# Swapping side chains in a minibinder for dynein axonemal assembly factor 1 homolog

The target is dynein axonemal assembly factor 1 homolog from Ixodidae.

Target sequence: MPITLQSNRIVKLEGLEKNRELCHLYISHNGIEQIENLENNIKLETLDLAANRIKHLKNIDHLVNIEEFWFNDNQIESFEEIEVLKHFPKLATVYLANNPIEKNPMYRRKIMMVSPTVTQIDATMCRK

Starting binder: MPDLPIKYVLPEGVTLNSILAFFFIIVIAFRDDDGKKAEARLRVDGPSGEPLKDRLEEAKKELYKFLEKNGIKLEQVLSVVIIAKLINQ

Every structure and binding effect described here is a computational prediction, not a measurement.

## Phe23Tyr and Arg43Asp

The binder's Phe23 rests against target Gln6. Its Arg43 forms a salt bridge with target Asp48, hydrogen-bonds to Ser28 and the Tyr95 backbone, and lies against Trp70 and Tyr95. How do these swaps alter the interaction?

The predicted interaction is greatly diminished, and no reliable bound arrangement emerges. Charge repulsion from target Asp48 is a plausible cause, but this mutant cannot separate the two swaps.

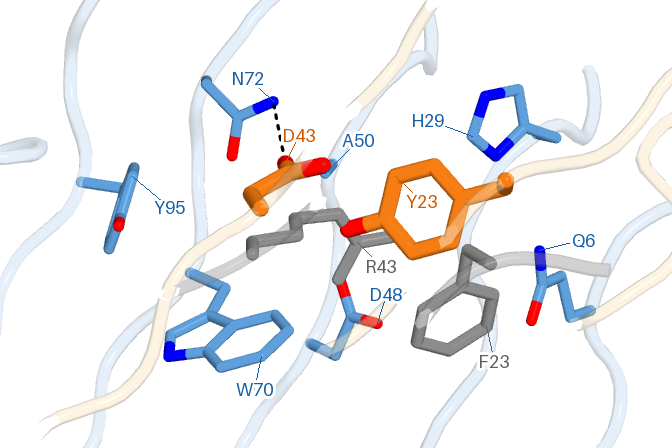
Arg43Asp and Phe23Tyr near target Gln6, Asp48, Trp70 and Tyr95, with old side chains gray, new ones orange and target residues blue. Dashes in these pictures mark polar contacts in a single prediction; the text counts only contacts that most of the models share.

## Ala40Thr

Ala40, on the binder's third strand, touches target Met125. Does the threonine mutant hold on more tightly?

Seemingly not; its predicted grip loosens. Thr40 hydrogen-bonds to target Gln120 and contacts appear elsewhere, but binder Arg41 loses Trp70 and its backbone bond to Tyr95. The branched side chain may nudge the strand out of place.

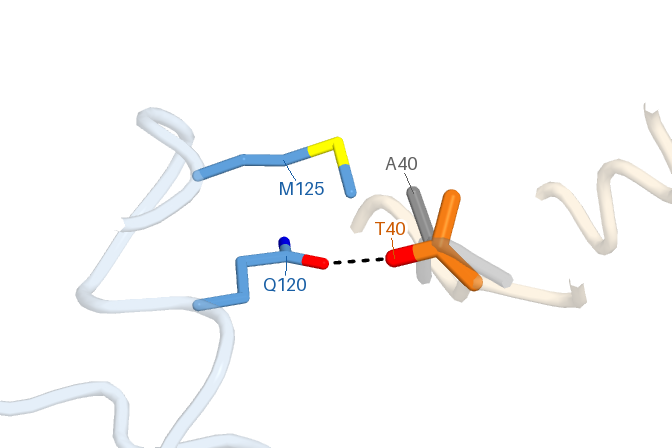
Ala40Thr with target Gln120 and Met125.

## Leu86Gln

Leu86, on the binder's fourth strand, only grazes target Thr4 and Gln6. What is the effect of glutamine?

Neutral, by prediction. Gln86 still brushes Thr4, and such a peripheral side chain probably contributes little.

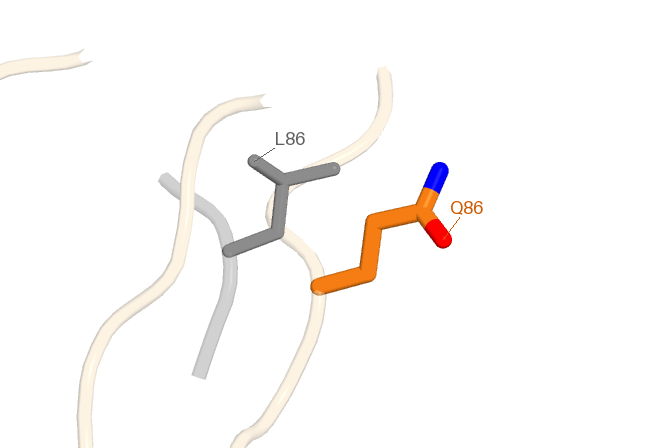
Leu86Gln, with no target residue close enough to draw.

## Arg43Val

Binder Arg43 reaches target Ser28, Asp48, Trp70 and Tyr95. If we swap in valine, does the binder hold on any differently?

Yes, it is predicted to lose hold. Val43 keeps only Trp70, and although binder Asp45 gains a hydrogen bond to His29, Lys85 leaves Tyr26. A short hydrocarbon apparently cannot replace arginine's reach and charge.

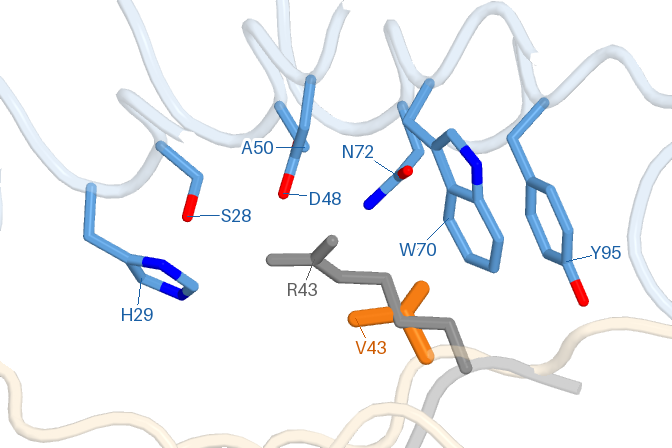
Arg43Val with target Ser28, Asp48, Trp70 and Tyr95.

## Leu42Lys

The binder's Leu42, on the third strand, only skims target Trp70, Tyr95 and Ala123. Could you say whether lysine is a favourable change?

It is strongly unfavourable in the model, which finds no convincing way to dock this mutant. Such faint contacts hardly explain that. Perhaps leucine supports the binder's fold, or the charge sits badly near a hydrophobic patch.

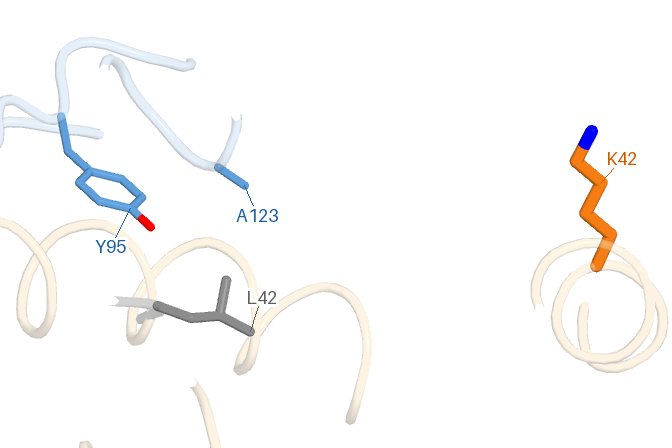
Leu42Lys laid onto the earlier design's pose, beside target Tyr95 and Ala123.

## Lys69Asn

Lys69, on the binder's helix, hydrogen-bonds to target Thr124. True or false: asparagine changes binding very little?

True, according to the prediction. Asn69 has no lasting target contact, while binder Ile87 picks up His29. The lost bond seems dispensable, and the parent sequence stays.

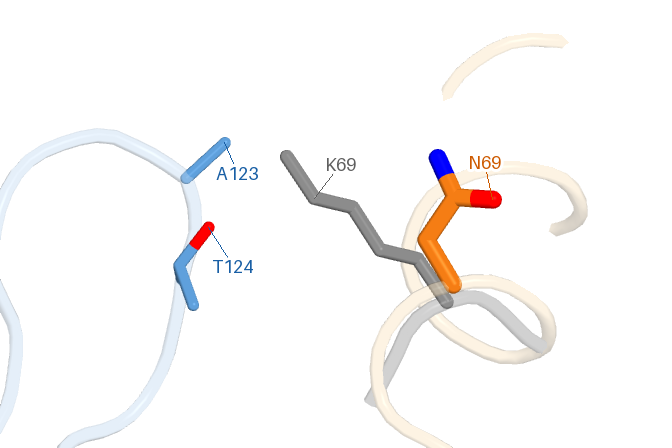
Lys69Asn with target Ala123 and Thr124.

## Arg43Asp

Binder Arg43 pairs with target Asp48 amid Ser28, Trp70 and Tyr95. How does aspartate alone alter the interaction?

The computed interaction is greatly diminished, with no dependable pose, so this swap suffices to explain the first mutant. Valine merely removes the salt bridge, whereas aspartate presumably adds repulsion.

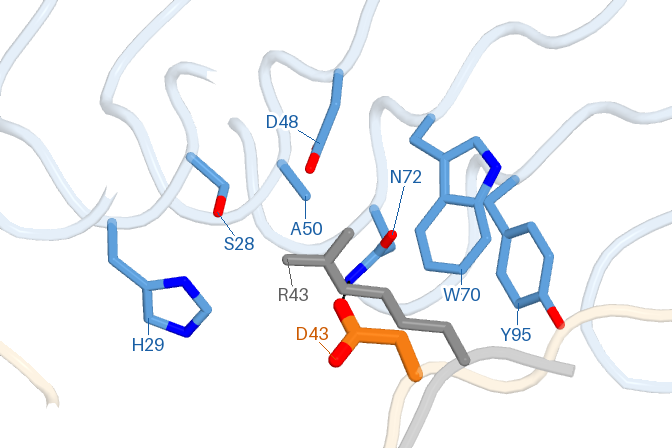
Arg43Asp with target Ser28, Asp48, Trp70 and Tyr95.

## Phe30Tyr

Phe30, on the binder's second strand, lightly touches target Met125. Does the tyrosine mutant hold on more tightly?

Seemingly yes; predicted binding improves, and this becomes the parent sequence. Tyr30 still only grazes Met125, while binder Ile87 shifts from Gln6 to His29. The contacts offer no clear explanation.

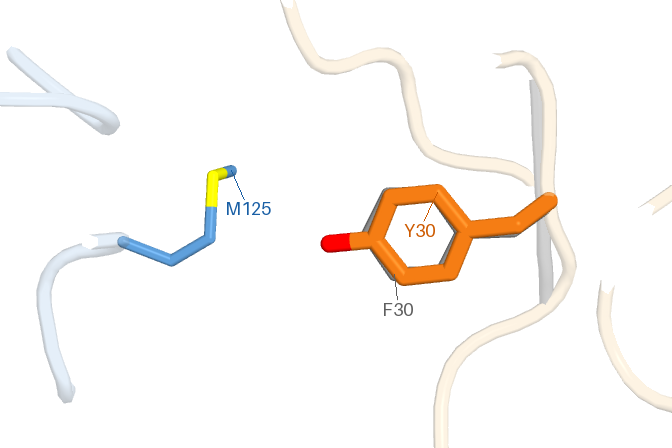
Phe30Tyr beside target Met125.

## Tyr30Phe and Lys85Arg

The binder's Tyr30 brushes target Met125, and its Lys85, on the fourth strand, leans on Tyr26. What is the effect of both swaps?

Negative, by prediction. Phe30 and Arg85 keep the same partners. Undoing the previous gain could account for the drop, so arginine cannot be blamed on its own.

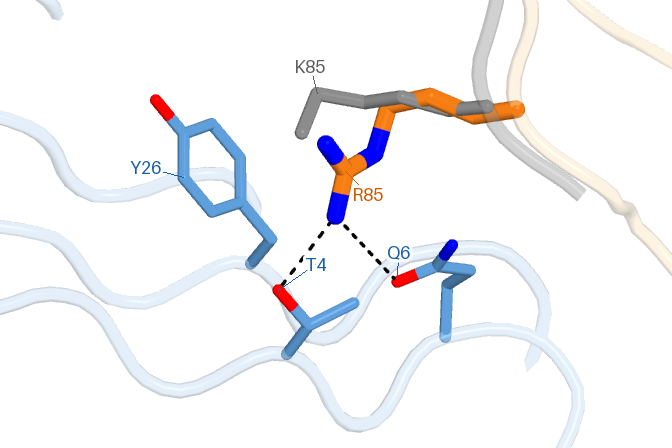
Lys85Arg with target Thr4, Gln6 and Tyr26.

## Asn88Arg

Asn88, in the binder's tail, makes a backbone hydrogen bond with target Ser7. If we swap in arginine, does the binder hold on any differently?

Not really; the modelled hold is as before. Arg88 only skims Gln6 and Ser7, suggesting that the bond matters little.

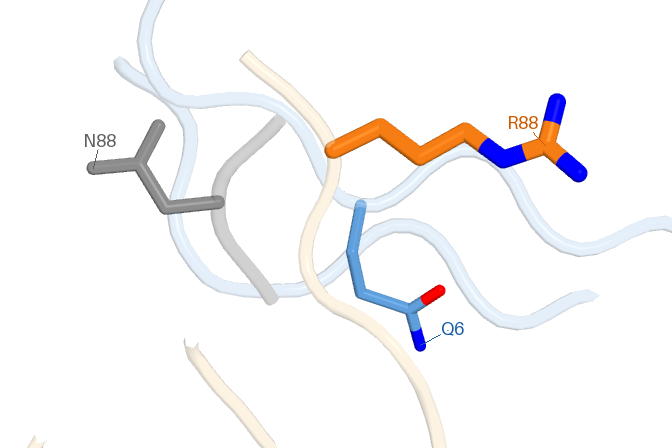
Asn88Arg near target Gln6, with the old binder laid onto the new pose.

## Lys36Asn and Lys85Phe

The binder's Lys36, on the third strand, has no persistent target contact, while Lys85 lies against target Tyr26. Is this pair a favourable change?

Yes, it is predicted to be favourable, and both swaps enter the parent sequence. Asn36 stays clear of the target, and Phe85 keeps Tyr26. A ring may fit that aromatic neighbour better than a flexible, charged chain, though neither swap is tested alone.

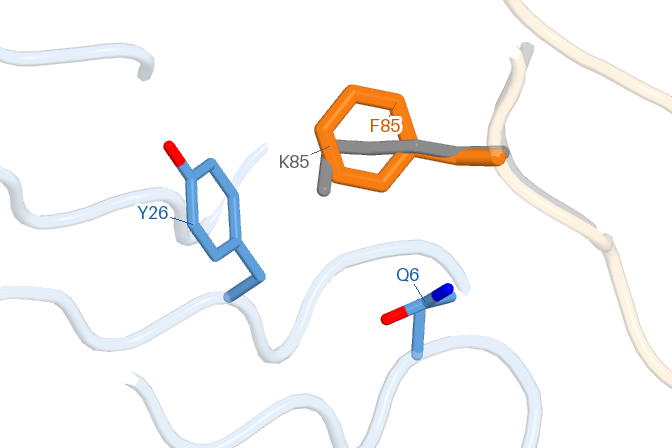
Lys85Phe with target Gln6 and Tyr26.

## Phe23Leu and Phe66Tyr

Binder Phe23 now meets target Gln6 and His29, and the helix's Phe66 covers target Ala123 and Met125. True or false: these swaps change binding very little?

False; predicted binding deteriorates sharply. Leu23 merely grazes Asp48. Tyr66 keeps its partners and adds a hydrogen bond to Gln120, but binder Ala40 loses Met125, and Arg41 loses its Glu68 salt bridge and Tyr95 backbone bond. Either the missing ring or the added hydroxyl could be unsettling the interface.

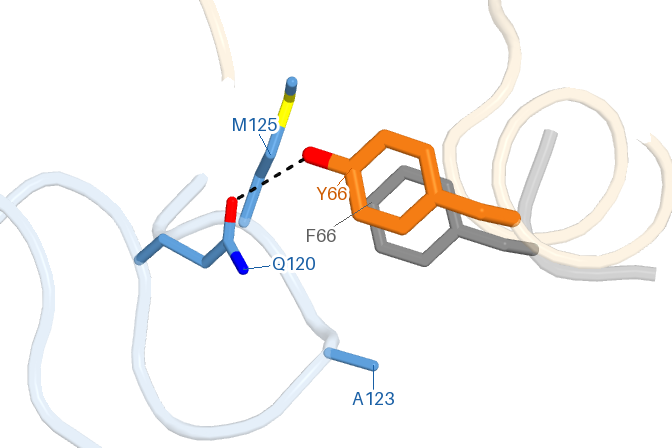
Phe66Tyr with target Gln120, Ala123 and Met125.

## Asp33Ser and Phe66Thr

Asp33, in a binder loop, has no regular partner on the target, while Phe66 sits against target Ala123 and Met125. How do these swaps alter the interaction?

The predicted interaction is greatly diminished. Ser33 makes no lasting contact, Thr66 scarcely reaches Ala123, and binder Ile25 and Arg41 both leave Trp70. Lost hydrophobic bulk at position 66 is the likelier cause, though it is not isolated.

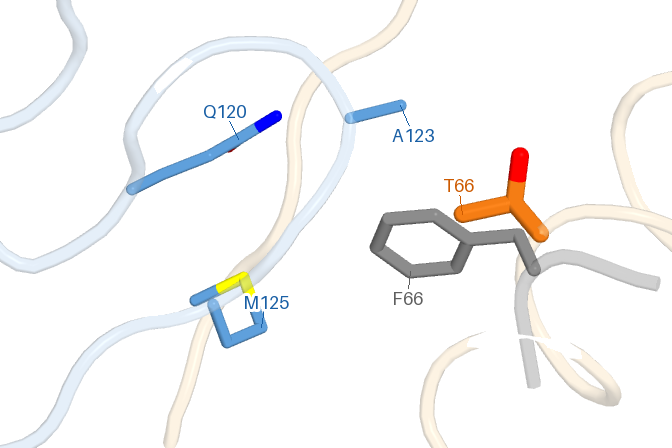
Phe66Thr with target Gln120, Ala123 and Met125.

## Phe23Tyr

Phe23, on the binder's second strand, rests on target Gln6 and His29. Does the tyrosine mutant hold on more tightly?

Seemingly yes; predicted binding improves, and the swap joins the parent sequence. Tyr23 lies against Ser28 and His29 and hydrogen-bonds to Ser28 and Asp48. Binder Phe85 gains Gln6 and Asn88 gains Asn8, while contacts with Ser7 and between Phe66 and Met125 lapse. The hydroxyl probably suits this polar patch, a benefit that Arg43Asp could have masked in the first mutant.

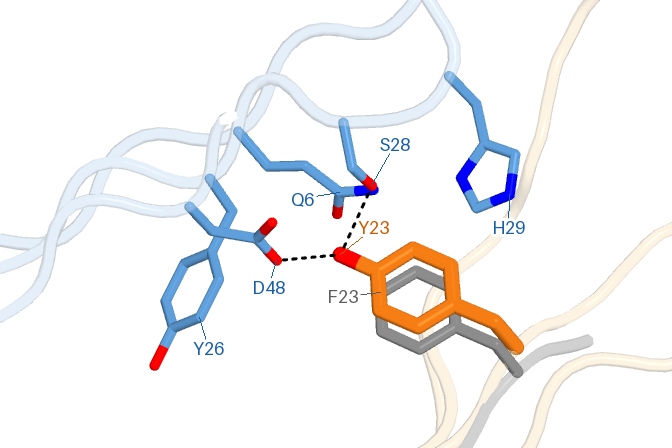
Phe23Tyr with target Gln6, Tyr26, Ser28, His29 and Asp48.

## Pro5Lys and Lys37Glu

Neither the binder's loop residue Pro5 nor its strand residue Lys37 stays in touch with the target. What is the effect of these swaps?

Neutral, as computed. The new residues also stay off the interface, which probably explains the tolerance, although binder Phe85 loses Gln6 and Asn88 loses Asn8.

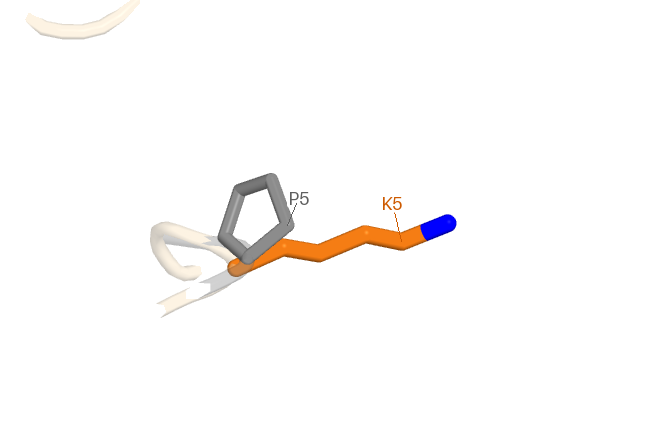
Pro5Lys, with no target residue close enough to draw.

## Gln89Phe

Gln89, at the binder's tip, brushes target Arg9. If we swap in phenylalanine, does the binder hold on any differently?

Not really; the predicted hold is unchanged. Phe89 settles against target Asn8 as binder Asn88 leaves it, apparently trading one contact for another.

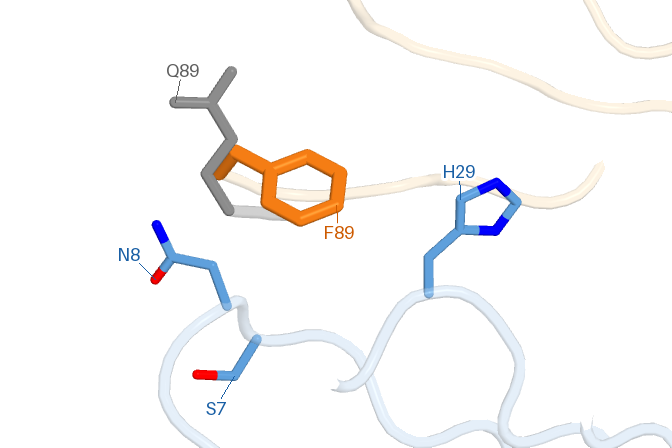
Gln89Phe with target Ser7, Asn8 and His29.

## What does this target want from a binder?

The best design carries Phe23Tyr, Phe30Tyr, Lys36Asn and Lys85Phe. It is predicted to bind far better than the starting binder, with a confidently modelled interface.

Final binder: MPDLPIKYVLPEGVTLNSILAFYFIIVIAYRDDDGNKAEARLRVDGPSGEPLKDRLEEAKKELYKFLEKNGIKLEQVLSVVIIAFLINQ

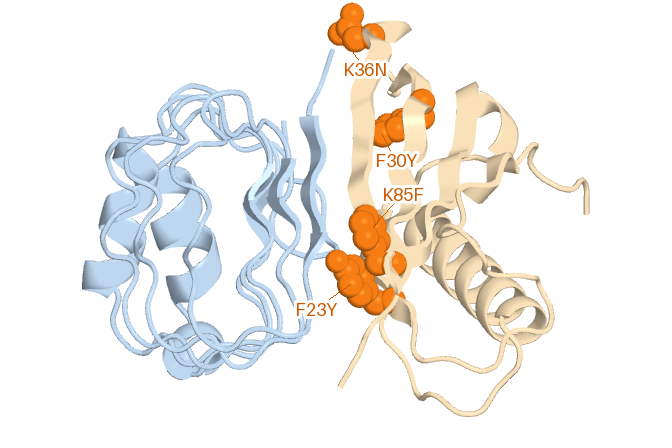
The final complex, with the target pale blue, the binder pale orange and side chains that differ from the start as orange spheres.

The predictions favour a long, positive side chain at binder position 43, pairing with target Asp48 and lying across Trp70 and Tyr95. Tyrosine at 23 adds hydrogen bonds to target Ser28 and Asp48. Binder Arg41, bridging to Glu68, Ile25, against Tyr26 and Trp70, and Asn70, bonding to the backbone of Ala123 and Met125, also carry the modelled interface, though none is varied.

Around these, the predictions favour small alanine at 40, leucine at 42 and, for unclear reasons, tyrosine at 30. Phenylalanine at 66 against target Ala123 and at 85 against Tyr26 looks preferable, on evidence from paired swaps only. Binder positions 5, 37, 69, 86, 88 and 89 tolerate the changes tried.

The predictions weigh most clearly against an acid at 43 and lysine at 42. They also discourage adding a hydrogen bond at the cost of Arg41's contacts.